# Side-chain swaps in a nanobody against a Bacteroidales protein

The target was the dinitrogenase iron-molybdenum cofactor biosynthesis domain-containing protein from Bacteroidales.

Target sequence: MYRIAIASSNGENVDLHFAQAASFLIYEITKDGVDFIDDRPVVLPEKEHVHNEENMDAVIELLNDCVAVFVLKIGMRSSRQLYARGLKSFEVSYPLHHIFRTLVDNLQRGKIKVL

Starting nanobody, numbered sequentially: QVQLVESGGGPVEAGGSLRLSCAASGRIPDEVLFAWFRQAPGKEREFLSVLSWDGVFKSIADSVKGRFTMSRDPAKITVYLQMNGLKPEDTAVYYCAAVYSKRYKFYNGEDGYKDWGQGTQVTVSS

All structures and binding outcomes here were predicted by computation, not measured.

## Histidine in place of Phe57

Histidine in place of Phe57: predicted binding deteriorated sharply versus the starting design, the first reference. In the binder's CDR2, Phe57 had rested against target strand residues Tyr27, Val34 and Phe36. The variant could not be placed reliably on the target, suggesting that a smaller, more polar ring suited this hydrophobic patch poorly.

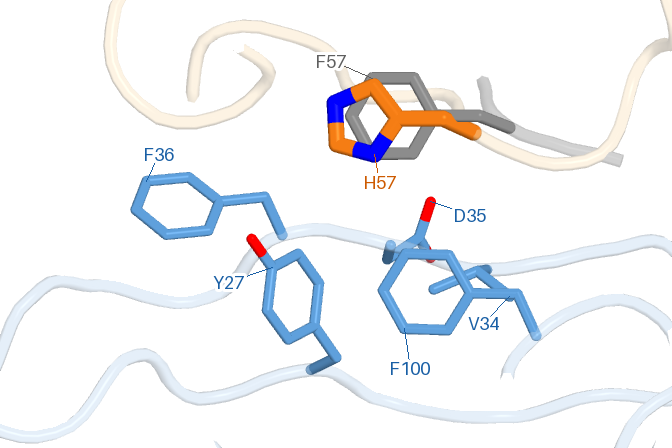
Histidine (orange) in place of Phe57 (gray), with target residues in blue, including Tyr27, Val34 and Phe36. These views use one predicted model apiece and draw its polar contacts as dashes; the description keeps to bonds found in a majority of the models.

## Alanine in place of Lys58

As a result of putting alanine in place of Lys58, some predicted affinity was lost. This CDR2 position kept its backbone pairing with target Val34, but alanine could not reproduce lysine's hydrogen bond to the backbone of target Asp32, which probably explained the decline.

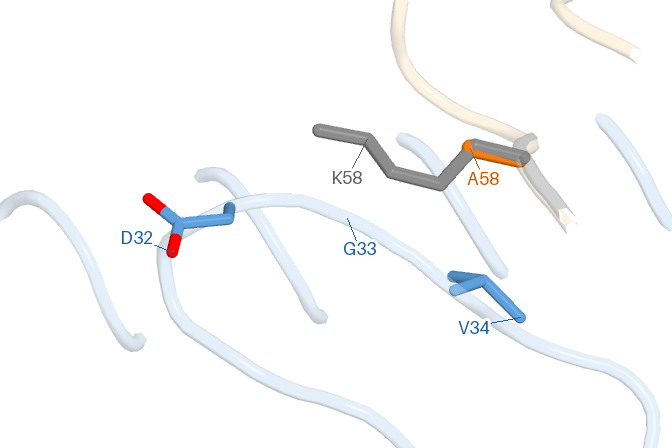
Alanine in place of Lys58, beside target Asp32, Gly33 and Val34.

## Isoleucine in place of Phe57, aspartate in place of Tyr107

The variant with isoleucine in place of Phe57 and aspartate in place of Tyr107 was predicted to bind far worse. Both original rings, from CDR2 and CDR3 respectively, had touched target Phe36, and no dependable pose emerged without them. Lost aromatic packing was a likely cause, though neither swap was tested alone.

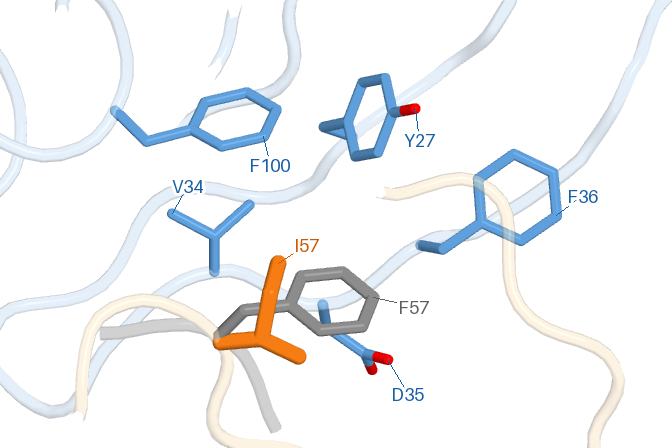
Isoleucine in place of Phe57, near target Tyr27, Val34 and Phe36.

## Aspartate in place of Glu31

Once aspartate stood in place of Glu31, the nanobody became a tighter binder in the prediction. In CDR1, Glu31 had made no lasting contact, whereas aspartate settled against target His97, perhaps because the same charge fitted better on a shorter side chain. Binder Phe57 and Phe106 gained contacts with target Asp35 and Asn10 respectively, while binder Lys102 eased off target Glu12. This variant became the reference.

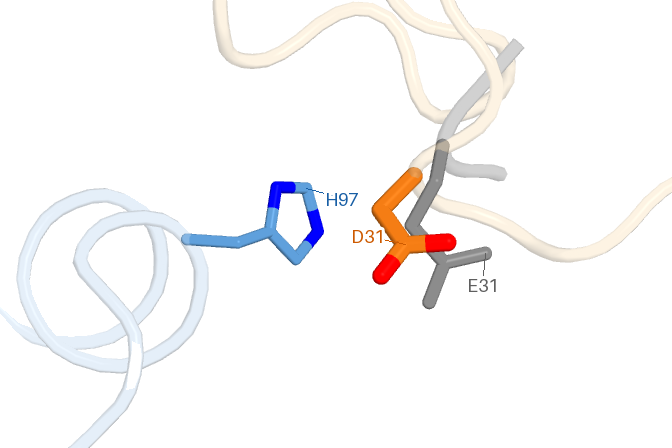
Aspartate in place of Glu31, beside target His97.

## Leucine in place of Phe57, methionine in place of Phe106

Leucine in place of Phe57 and methionine in place of Phe106: modelled binding fell far below the reference. Phe57 had covered target Tyr27, Val34, Asp35 and Phe100, and Phe106, in CDR3, had met target loop residue Asn10. The variant had no trustworthy pose. Hydrophobicity alone apparently could not replace the two rings, although their shares were not separated.

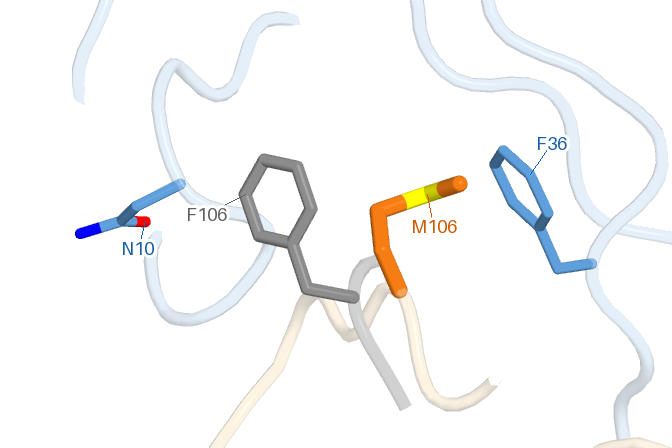
Methionine in place of Phe106, with the variant laid onto the earlier pose near target Asn10 and Phe36.

## Threonine in place of Val56, lysine in place of Ser101

With threonine in place of Val56 and lysine in place of Ser101, much computed affinity was lost. In CDR2, Thr56 retained valine's backbone pairing with target Val34 and packing against target Phe100, and hydrogen-bonded to target Arg101 where valine had leaned on it. In CDR3, lysine only grazed target Glu12, as serine had.

Binder Lys58 gained packing against target Asp32, but binder Asp30 lost its salt bridge to target Arg101, and Phe57 left target Asp35. The broken salt bridge may have mattered, but neither swap could be singled out.

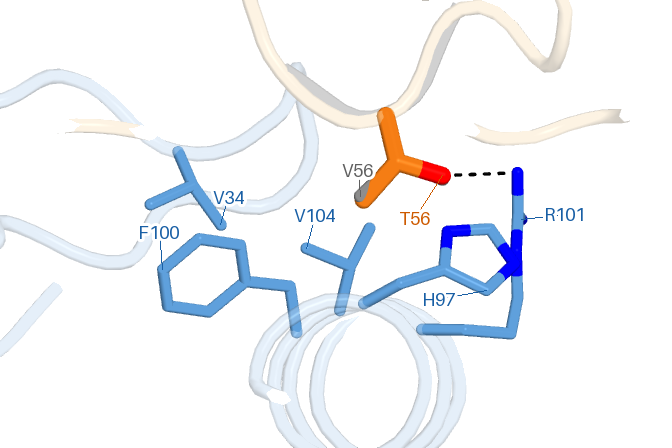
Threonine in place of Val56, near target Val34, Phe100 and Arg101.

## Serine in place of Tyr104

The variant with serine in place of Tyr104 was expected to bind much more weakly. This CDR3 tyrosine had nestled among target Tyr27 and the target's helical Leu96, His97 and Phe100. It had also hydrogen-bonded to that histidine and, through its backbone, to target Gly11 and Tyr27. Serine yielded no reliable pose, plausibly because it was too small to fill the site.

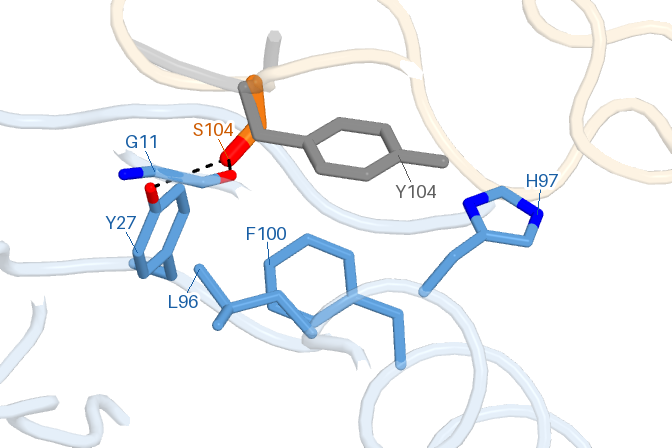
Serine in place of Tyr104, among target Gly11, Tyr27, Leu96, His97 and Phe100.

## Tyrosine in place of Asp54

Once tyrosine was introduced in place of Asp54, the modelled nanobody became a far weaker binder. The CDR2 aspartate had formed a hydrogen bond with target His97 and a salt bridge with target Arg101. Tyrosine offered only a backbone hydrogen bond to that arginine.

Binder Asp30, Asp31 and Phe57 also lost contacts with target Arg101, His97 and Val34 respectively, and new packing by binder Val56, Lys58 and Lys102 did not compensate. This part of the target seemed to prefer a compact acid to a bulky neutral ring.

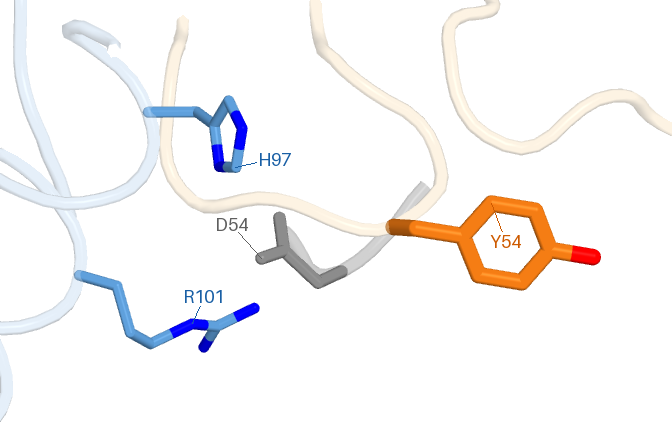
Tyrosine in place of Asp54, beside target His97 and Arg101.

## Threonine in place of Ser59

Threonine in place of Ser59: predicted binding deteriorated versus the reference. Either residue at this CDR2 position hydrogen-bonded to target Asp35. Binder Phe57 lost its contact with that aspartate, while binder Arg103 gained one with target Glu12. The added methyl group may have disturbed local packing, but the contacts gave no clear explanation.

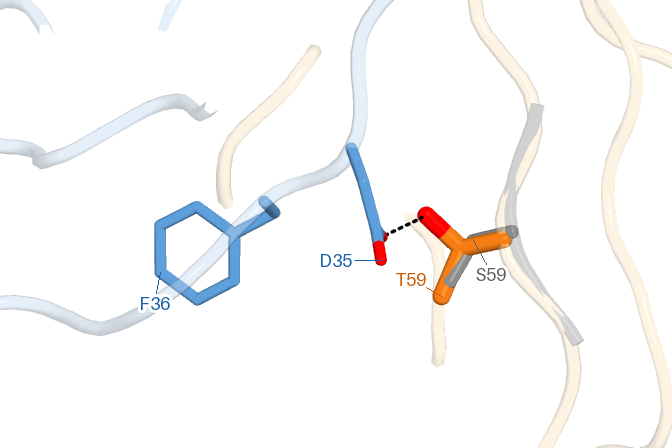
Threonine in place of Ser59, beside target Asp35 and Phe36.

## Serine in place of Asp31, aspartate in place of Tyr104

As a result of serine in place of Asp31 and aspartate in place of Tyr104, computed affinity dropped. Ser31 still touched target His97, but the pose shifted. Asp104 lay outside the tyrosine's site, against target Phe36 and near the like charge of target Asp39.

Binder Asp30 lost its salt bridge, and Phe57 and Ser59 parted from target Asp35. Binder Lys102 took over the backbone bonds to target Gly11 and Tyr27, and binder Ser101 bonded to the backbone of target Asn10. This rearrangement may explain why the loss was milder than with serine at position 104.

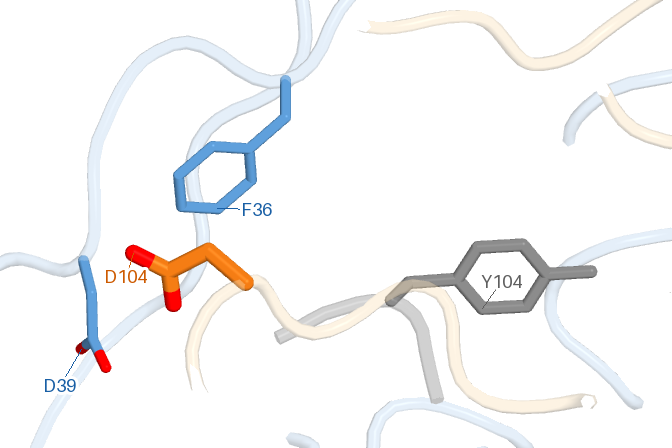
Aspartate in place of Tyr104, with the old binder laid onto the new pose near target Phe36 and Asp39.

## Proline in place of Lys102

The variant with proline in place of Lys102 was predicted to bind better. Like lysine, proline merely brushed target Gly11 and Glu12. Its CDR3 neighbours Arg103 and Lys105, however, gained packing against target Asn10, while binder Phe57 lost contact with target Asp35. Proline restricts the backbone and may have steadied a favorable loop shape. The new reference carried Asp31 and Pro102.

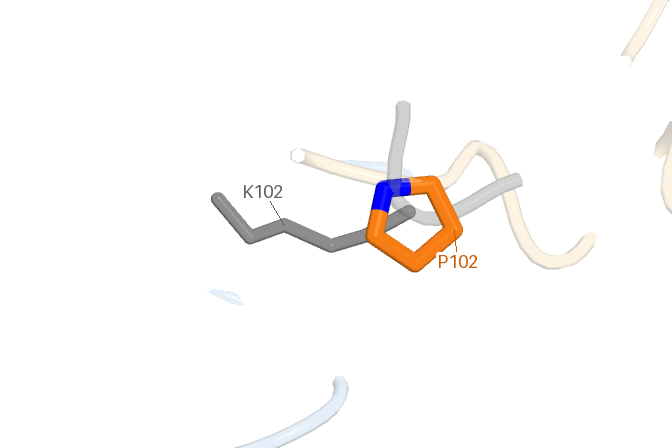
Proline in place of Lys102, with no target residue close enough to be drawn.

## Tyrosine in place of Phe106

Once tyrosine stood in place of Phe106, the nanobody was predicted to be neither a tighter nor a weaker binder. Both rings lay against target Asn10, and the hydroxyl added no contact. The reference kept phenylalanine.

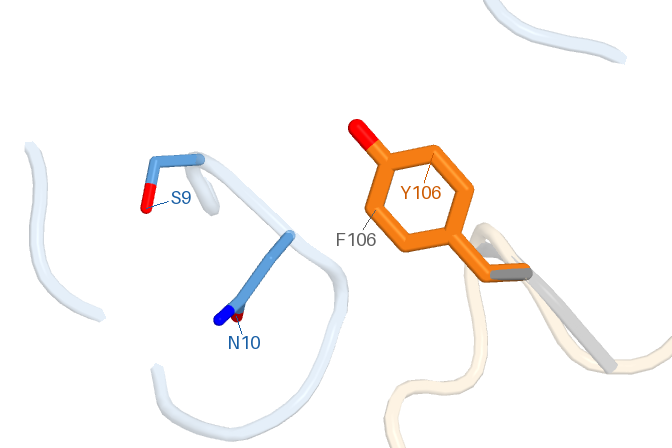
Tyrosine in place of Phe106, beside target Ser9 and Asn10.

## Threonine in place of Ser52, serine in place of Arg103

Threonine in place of Ser52 and serine in place of Arg103: modelled binding improved over the reference. In CDR2, Ser52 had skimmed target His97, and threonine made no persistent contact. In CDR3, Ser103 exchanged arginine's packing against target Asn10 for a hydrogen bond to that residue's backbone.

Binder Phe57 regained target Asp35, while Tyr104 lost packing against target Gly11. The new hydrogen bond offered a plausible explanation, but the swaps were not tested separately. Both entered the reference.

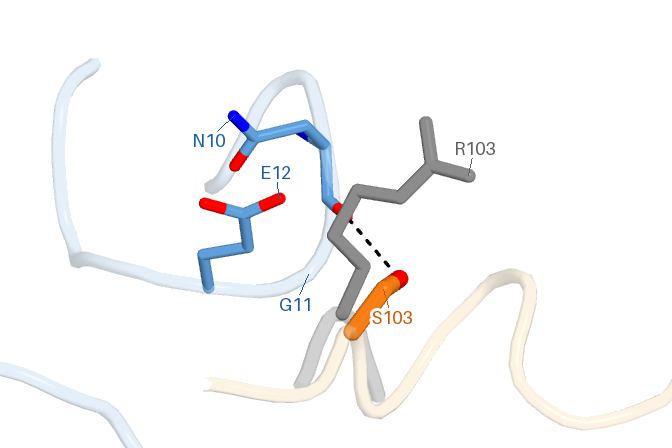
Serine in place of Arg103, beside target Asn10, Gly11 and Glu12.

## Tryptophan in place of Phe106

With tryptophan in place of Phe106, predicted affinity was essentially neither gained nor lost. The larger ring met target Asn10 as before, suggesting that there was room for it but little more to grip. The swap was not kept.

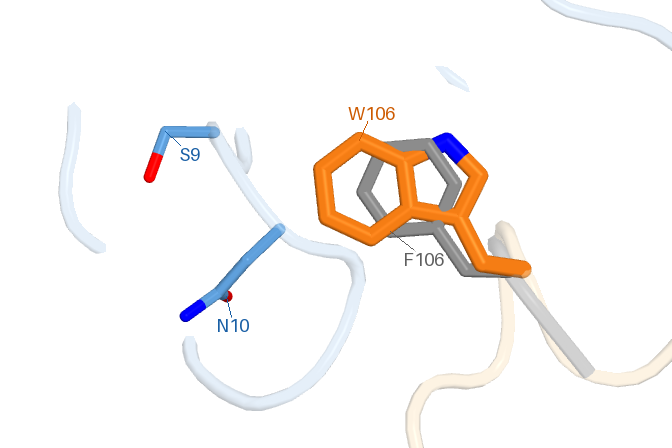
Tryptophan in place of Phe106, beside target Ser9 and Asn10.

## Leucine in place of both Ser59 and Tyr107

The variant with leucine in place of both Ser59 and Tyr107 was computed to bind far worse. Neither leucine held a steady contact, so serine's hydrogen bond to target Asp35 and tyrosine's packing against target Phe36 disappeared. Binder Phe57 also withdrew from target Asp35. Leucine has neither a hydroxyl nor a flat ring, and either absence could have contributed.

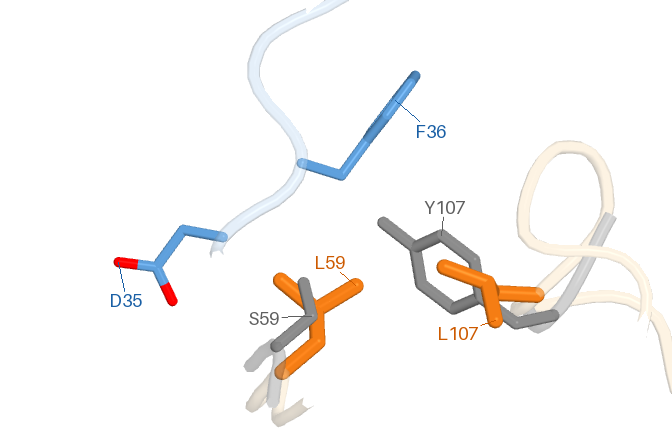
Leucine in place of Ser59 and Tyr107, near target Asp35 and Phe36.

## The final design and the target's preferences

The best design carried aspartate in place of Glu31, threonine in place of Ser52, proline in place of Lys102 and serine in place of Arg103. It was predicted to bind far better than the start, through a confidently modelled interface.

Final sequence: QVQLVESGGGPVEAGGSLRLSCAASGRIPDDVLFAWFRQAPGKEREFLSVLTWDGVFKSIADSVKGRFTMSRDPAKITVYLQMNGLKPEDTAVYYCAAVYSPSYKFYNGEDGYKDWGQGTQVTVSS

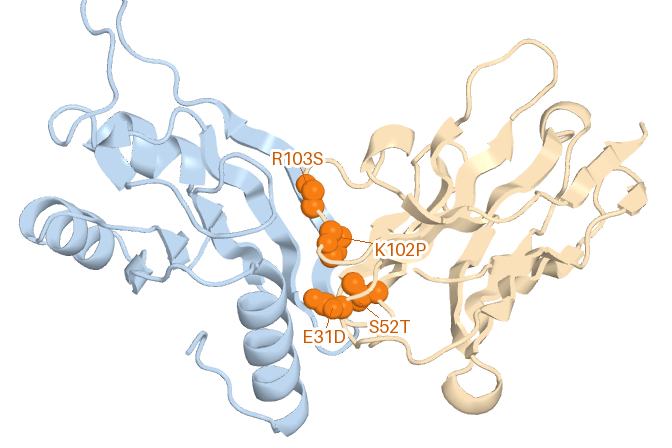
The final complex, with the target pale blue, the binder pale orange and the changed side chains as orange spheres.

The predictions favored an aromatic core, with binder Phe57 and Tyr104 over the patch around target Tyr27 and Phe100, and probably Tyr107 against target Phe36. Around it, they favored short acids at binder positions 30, 31 and 54, facing target His97 and Arg101. Binder Val56 and Lys58 paired with the backbone of target Val34, while Lys58 and Ser59 supplied hydrogen bonds to target Asp32 and Asp35 respectively. Binder Lys105, never varied, formed a salt bridge with target Asp39.

Beside the target's Asn10 loop, the predictions favored proline at binder position 102 and serine at 103, the latter tested only with Thr52. Position 106 accepted phenylalanine, tyrosine or tryptophan about equally. They disfavored designs that removed the core rings, put a bulky neutral residue at 54, trimmed Lys58, enlarged Ser59 or combined Thr56 with Lys101.